Researcher: The target is a bacterial polymerase nucleotidyl transferase domain-containing protein: MPETKIIEVVKELNKIVKESYEGFIGSYLYGSQVKGTAHKESDIDIVLLFNSELTHRQERDLAGIIGNVEYKYDVFIDYHPYTMQQLKRNPFYYESVVEEGKYFDREAA

The starting antibody Fv is: VH: QVQLVQSGAEVAKPGTSVKLSCKASGYTFTSYIIQWVKQRPGQGLEWIGTINPYSGFTGYAQKFQGKATLTADKSSKTVYMHLSSLASEDSAVYYCARYFYRRNNRGDYWGQGTSVTVSS VL: DIVMTQSHLSMSTSLGDPVSITCKASQDVKTPLAWYQQKPGQSPRRLIYSKRSKFIGVPDRFTGSGAGTDFTFTISSVQAEDLAVYYCQQRYDLPFTFGGGTKLEIK

Computed backbone of the complex, before any changes:
Amino acid sequence: MPETKIIEVVKELNKIVKESYEGFIGSYLYGSQVKGTAHKESDIDIVLLFNSELTHRQERDLAGIIGNVEYKYDVFIDYHPYTMQQLKRNPFYYESVVEEGKYFDREAA
Amino acid sequence: QVQLVQSGAEVAKPGTSVKLSCKASGYTFTSYIIQWVKQRPGQGLEWIGTINPYSGFTGYAQKFQGKATLTADKSSKTVYMHLSSLASEDSAVYYCARYFYRRNNRGDYWGQGTSVTVSS
Amino acid sequence: DIVMTQSHLSMSTSLGDPVSITCKASQDVKTPLAWYQQKPGQSPRRLIYSKRSKFIGVPDRFTGSGAGTDFTFTISSVQAEDLAVYYCQQRYDLPFTFGGGTKLEIK
């Protein structure tokens, strides 16, 4: 079960990304934060799901958004902006993120 | 204190098989993926295959299909690699390594390696 | 299969000099590339530049760059302990292939 602070981080990130990216679908929280093995210094592992591949400019802008959220909450976010097609190319990653992770759709609050 | 401890060196005759083990400790066994890597003396790293210990799902390089079989035992927190029909080209050090899809190296740990020598 | 090519099998350099090791993918890869250091007689260990000071397990002089098909691992000022073979690995598509390795030698 993710901590309340981690849920707040993911929901705020979703809100900012939704406002900036029309193609944003939602996010997956995965890894230690959902497996119950997280400690205070653990990364927050997130996939940001988009309907189409981001441009290099869009990826650079996203990195800025991530950095601002990291600073605001004093957390470390390891993120990947992917389409579902990209996730499916690596079935091990797909299992870890989609099947074992926790989904937050673009409207999650 | 994450550790991957691999089984001891093997000496085997051509045509036989060996089963190597990789015991995990210091973390939740089913939360991370284990890959197996081959290295012949003086040669580079070759990816053999990967197993998700949670689901038992496996994937292999074409070269190792039929040669290597990966299994996981959740109760002993151990991954096994079975190598069949051993030949001289199977003489190598075999590594198991835990990894995760992160930009940094915090999720990645390697076992110490197991030497397999195939000799007549 | 995505082929990972490290064009230099070995490189010689002097202490304090910069060095760049390249890795080229036969197809566009979308995941961050993994880089490994293997010192003589040791298991490989993963190298990646990290902005996180809490978990720095890799010297600041090591950086990785690149996207798509062309990737570079750079040591800004080579030290004696950097004697090793360096490998890249892609984990975008099965099989998860390694580059052939680049041996760094110190003059």

Modeller: All structures and binding effects here are computed by a prediction model, not measured in a laboratory.

Researcher: Numbering runs sequentially along each chain, with H: and L: marking the antibody's heavy and light chains and target residues unprefixed. L:L94 rests on P91 and F92. Is the L:L94V variant predicted to bind worse?

Modeller: No, about equally, so the start remains the working design. Valine keeps both contacts, suggesting that a smaller hydrophobic side chain suffices.

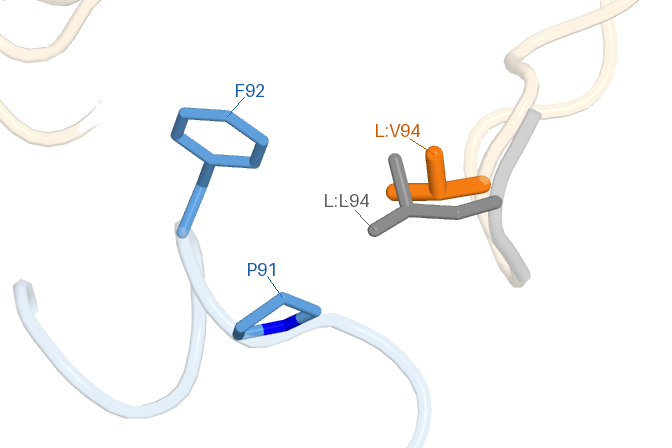
L:L94V beside P91 and F92, with the old side chain gray, the new one orange and target residues blue. Dashes in these pictures mark polar contacts in a single prediction; the text follows the consensus of the predictions, so the two can differ.

Researcher: H:G59 grazes F92, H:Y101 contacts Y93 and hydrogen-bonds through its backbone to H80, and L:Y92 leans on R89. What verdict would you give H:G59D/H:Y101N/L:Y92V?

Modeller: Strongly unfavourable; predicted binding drops sharply. No reliable pose emerges, so the contacts cannot explain why.

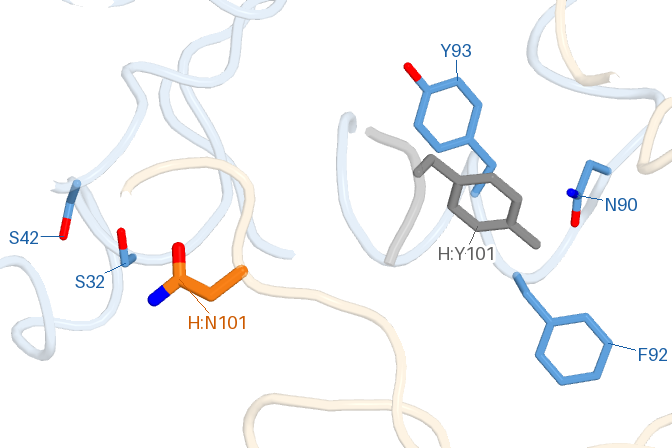
H:Y101N overlaid on the earlier pose, near N90, F92 and Y93.

Researcher: L:T31 skims Y82, and L:D93 forms a salt bridge with R89. Say what H:Y101S/L:T31K/L:Y92F/L:D93S does to the interaction.

Modeller: It tightens the predicted interaction and becomes the working design. L:K31 hydrogen-bonds to the Y79 backbone and contacts H80, L:F92 lies against Y82, Q86 and R89, and L:S93 hydrogen-bonds to R89. H:S101 has no lasting contact. The pose shifts: the heavy chain releases T37 and E100, while L:Q27 and the L:L94 backbone bond to R89, and L:K30 pairs with E59. The broader light-chain grip probably helps, though no replacement is isolated.

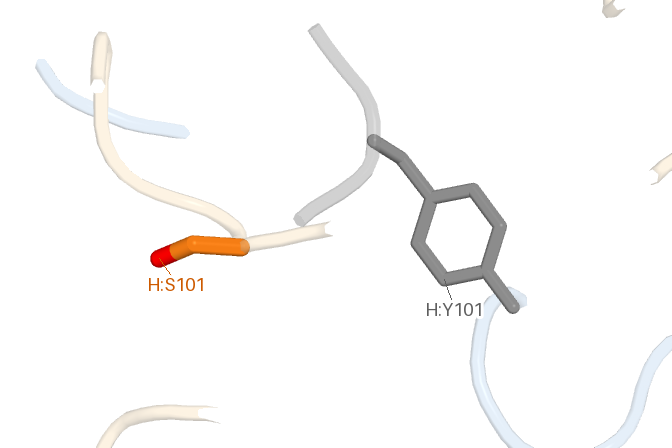
H:Y101S, with the old binder overlaid on the new pose and no target residue close enough to draw.

Researcher: L:K30 pairs with E53 and E59, and L:R52 touches F76. L:K31 and L:F92 have the contacts you describe. Is L:K30R/L:K31N/L:R52N/L:F92L expected to bind worse?

Modeller: Yes, much worse, and its placement is uncertain. Disturbing several light-chain contacts together may be responsible.

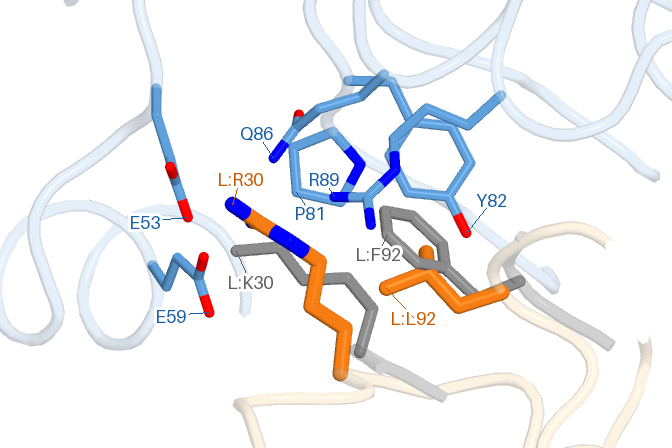
L:K30R/L:F92L overlaid on the earlier pose, near E53, E59, Y82, Q86 and R89.

Researcher: L:P32 brushes Y82, framework residue L:Y49 brushes D43, and L:F92 covers Y82, Q86 and R89. Your verdict on L:P32N/L:Y49F/L:F92V?

Modeller: Very unfavourable; computed binding falls steeply. L:N32 hydrogen-bonds to Y82 and H:R103 gains salt bridges, but L:F49 makes no stable contact, L:V92 only skims R89 and N90, and L:K31 loses Y79 and H80. Valine may be too small to replace the ring.

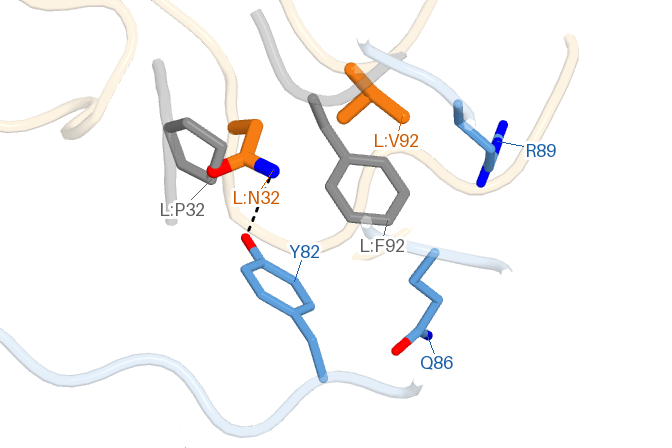
L:F92V/L:P32N beside Y82, Q86 and R89.

Researcher: H:N52 touches F92 and hydrogen-bonds to E95, while L:F92 and L:S93 both hold R89. Say what H:N52H/L:F92S/L:S93E does.

Modeller: It greatly loosens the predicted interaction, leaving no dependable pose. Glutamate might seem a natural partner for R89, but its own effect cannot be separated here.

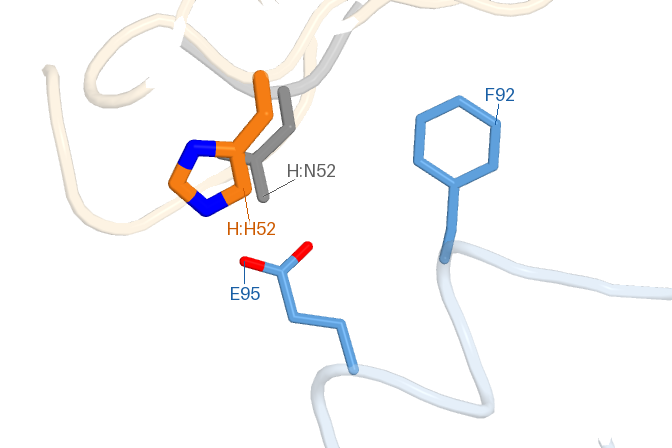
H:N52H overlaid on the earlier pose, near F92 and E95.

Researcher: H:R102 sits close to K35, another positive charge. Is H:R102Y predicted to bind worse?

Modeller: No, better, and it joins the working design. Tyrosine nestles against Y30, G31, Y93 and S96. H:S101 now touches F92 and hydrogen-bonds to S96, and H:R103 pairs with D45. Relief of charge repulsion and added packing are both plausible reasons.

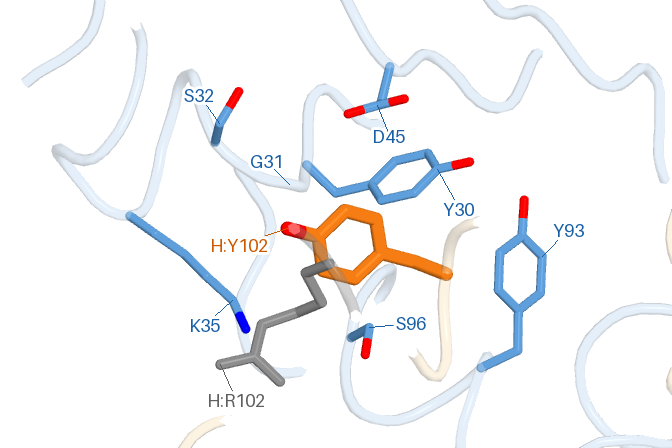
H:R102Y among Y30, G31, K35, Y93 and S96, with the old binder overlaid on the new pose.

Researcher: L:K30 touches Y82 besides bridging E53 and E59. What is your verdict on L:K30M?

Modeller: Unfavourable; modelled binding goes down. Methionine is left with a backbone hydrogen bond to Y82. It is about as long as lysine but uncharged, so the lost salt bridges are the likely cause.

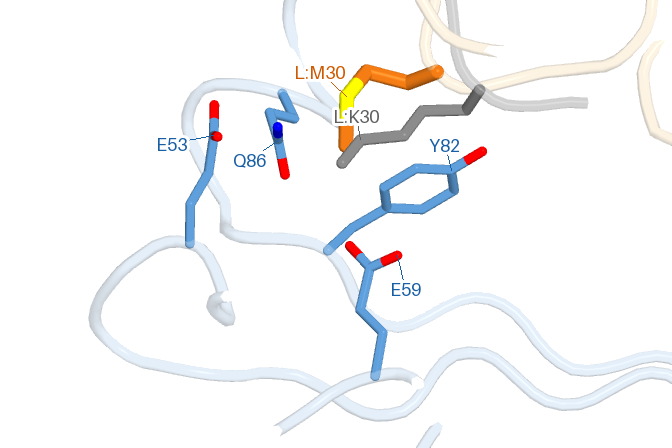
L:K30M near E53, E59, Y82 and Q86.

Researcher: H:T50 meets F92, which H:G59 grazes. L:R52 engages E70, F76 and the I77 backbone, and L:S93 bonds to R89. Say what H:T50D/H:G59A/L:R52G/L:S93H does.

Modeller: It loosens the computed interaction severely, and no trustworthy pose remains. Putting a charge against F92 or removing the arginine's salt bridge could each contribute.

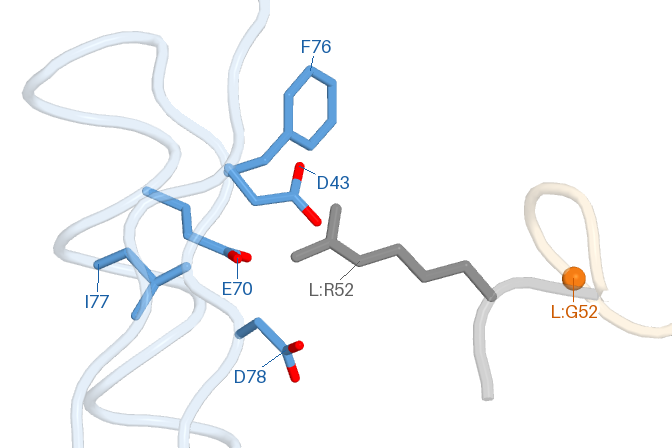
L:R52G overlaid on the earlier pose, near E70, F76 and I77.

Researcher: H:Y54 has no consistent contact. H:F57 and L:L94 both rest on P91 and F92. Is H:Y54R/H:F57L/L:L94V expected to bind worse?

Modeller: No, better, so all three replacements enter the working design. H:R54 forms a salt bridge with E100 despite lying near K35. H:L57 keeps P91 and F92 and adds E95, while L:V94 preserves the leucine's contacts. Since L:L94V alone was neutral earlier, the heavy-chain pair probably supplies the gain.

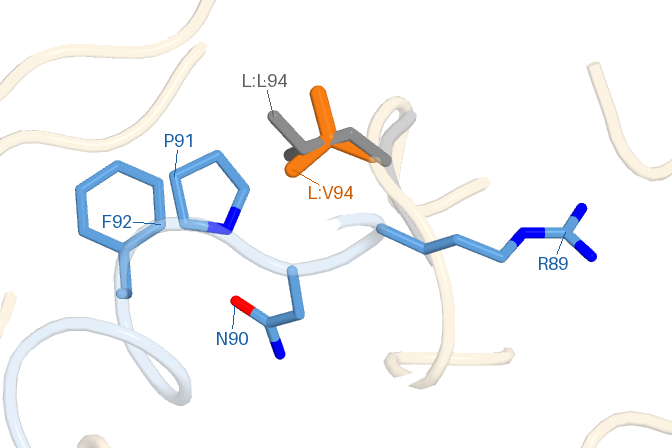
L:L94V beside R89, N90, P91 and F92.

Researcher: L:Q27 hydrogen-bonds to R89. What verdict does L:Q27W get?

Modeller: Neutral; predicted binding is flat, and the working design keeps glutamine. Tryptophan only brushes R89, so that hydrogen bond seems dispensable, perhaps because other residues still hold the arginine.

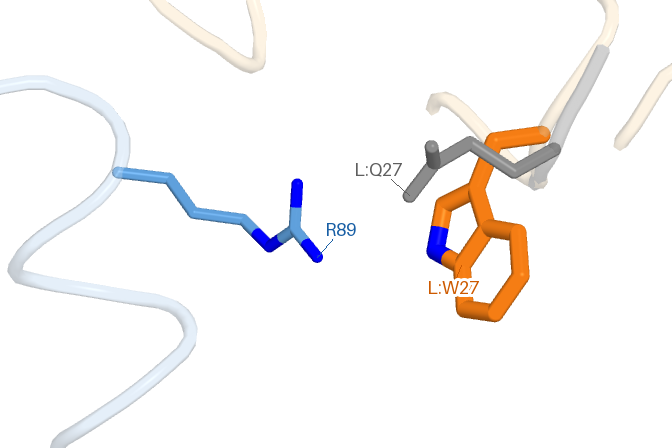
L:Q27W beside R89.

Researcher: H:N52 bonds to E95, H:T58 skims F92, and H:Y102 contacts Y30, G31, Y93 and S96. Say what H:N52V/H:T58W/H:Y102H does.

Modeller: It loosens the modelled interaction. H:V52 retains F92 but cannot hydrogen-bond to E95, and H:W58 still only skims F92. H:H102 trades Y93 and S96 for K35. The missing E95 bond is one possible cause among several.

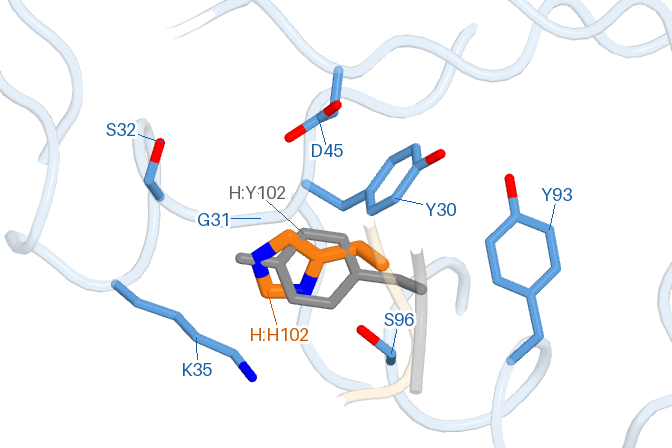
H:Y102H among Y30, G31, K35, Y93 and S96.

Researcher: H:I33 touches F92, and H:L57 spans P91, F92 and E95. H:Y102 still lies by Y30 and Y93, and L:F92 by Y82, Q86 and R89. Is H:I33V/H:L57F/H:Y102W/L:F92G predicted to bind worse?

Modeller: Yes, far worse. H:F57 and H:W102 keep their predecessors' contacts, the latter adding D45. However, H:V33 hardly reaches F92, L:G92 just grazes R89 and N90, and the light chain loses bonds to R89, E59 and Y79. Removing the L:F92 ring is my main suspect.

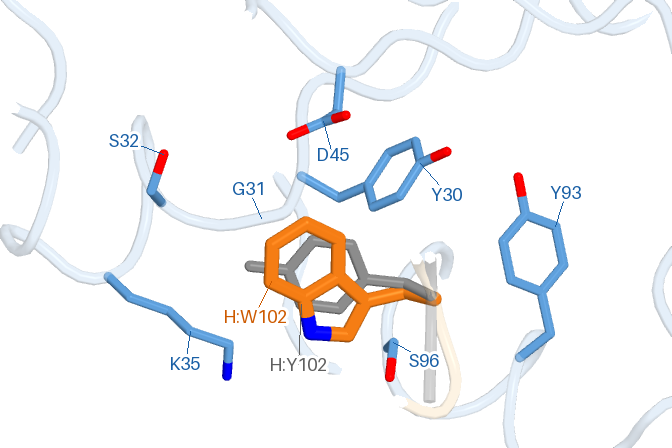
H:Y102W among Y30, G31, D45, Y93 and S96.

Researcher: H:T50, H:N52 and H:L57 surround F92, the latter two also reach E95, and H:R54 pairs with E100. Your verdict on H:T50W/H:N52Q/H:R54T/H:L57K?

Modeller: Highly unfavourable; expected binding plunges, without a credible pose. Crowding around F92 and losing the E100 salt bridge are possible explanations.

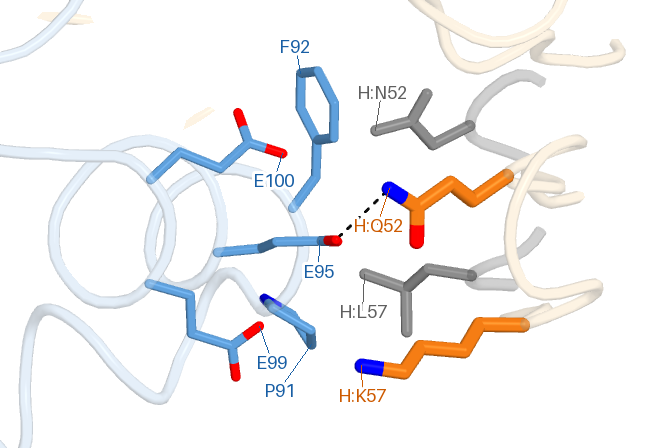
H:L57K/H:N52Q near P91, F92, E95 and E100.

Researcher: H:T50 meets F92, H:Y102 sits against Y30, G31, Y93 and S96, and the L:R91 backbone bonds to N90. Say what H:T50I/H:Y102N/L:R91Y does.

Modeller: Nothing notable; the predicted interaction holds, and the working design stays. H:I50 and L:Y91 preserve their positions' contacts. H:N102 has no persistent partner, H:S101 loses S96, and L:F96 loses F92. The contacts do not explain this tolerance. Perhaps the other replacements compensate, or removing arginine at H:102 matters more than adding a ring.

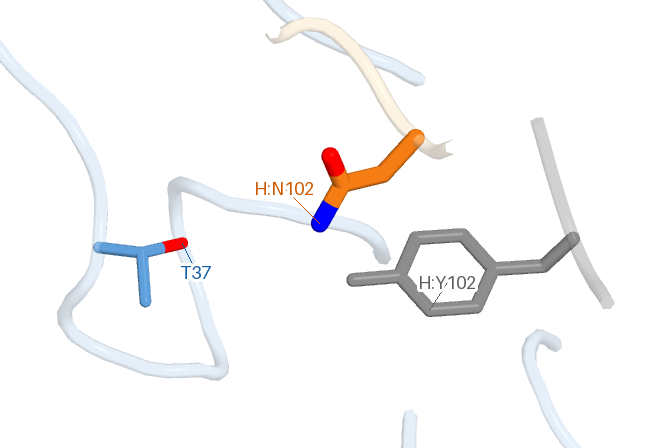
H:Y102N near T37, with the old binder overlaid on the new pose.

Researcher: Which design is best overall?

Modeller: The one carrying H:Y54R/H:F57L/H:Y101S/H:R102Y/L:T31K/L:Y92F/L:D93S/L:L94V. It has a confidently modelled interface and is predicted to bind far better than the start: VH: QVQLVQSGAEVAKPGTSVKLSCKASGYTFTSYIIQWVKQRPGQGLEWIGTINPRSGLTGYAQKFQGKATLTADKSSKTVYMHLSSLASEDSAVYYCARYFSYRNNRGDYWGQGTSVTVSS VL: DIVMTQSHLSMSTSLGDPVSITCKASQDVKKPLAWYQQKPGQSPRRLIYSKRSKFIGVPDRFTGSGAGTDFTFTISSVQAEDLAVYYCQQRFSVPFTFGGGTKLEIK

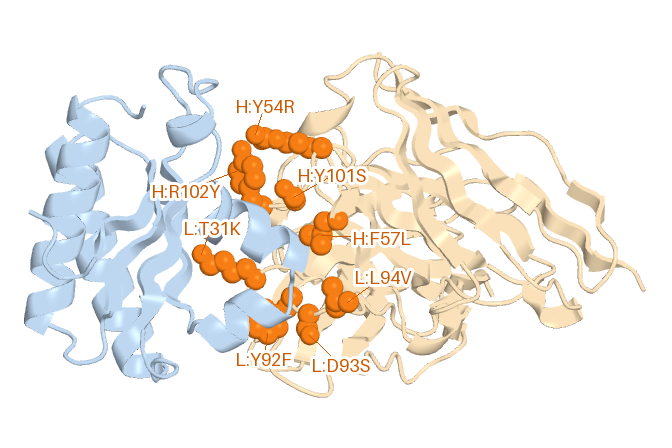
The whole final complex, with the target pale blue, the binder pale orange and changed side chains as orange spheres.

Researcher: What does this target want from a binder?

Modeller: The predictions favour modest, uncharged side chains around P91 and F92, supplied by H:I33, H:T50, H:L57 and L:V94, with L:F96 alongside. They favour an aromatic ring at L:92 against Y82, Q86 and R89. Every variant without it fares far worse, although each also carries other replacements.

Positive charges suit the acidic patches: L:K30 for E53 and E59, H:R103 for D43, D45 and D78, and H:R54 for E100. Hydrogen bonds complete the interface, from H:N52 and H:S55 to E95, L:S93 to R89, and L:K31 to the Y79 backbone. At H:102, tyrosine is favoured over arginine, though a ring may not be essential.

The predictions argue against neutralising L:K30 or placing arginine at H:102 beside K35. More tentatively, avoid shrinking L:F92, replacing H:N52, or introducing charge or great bulk at H:50.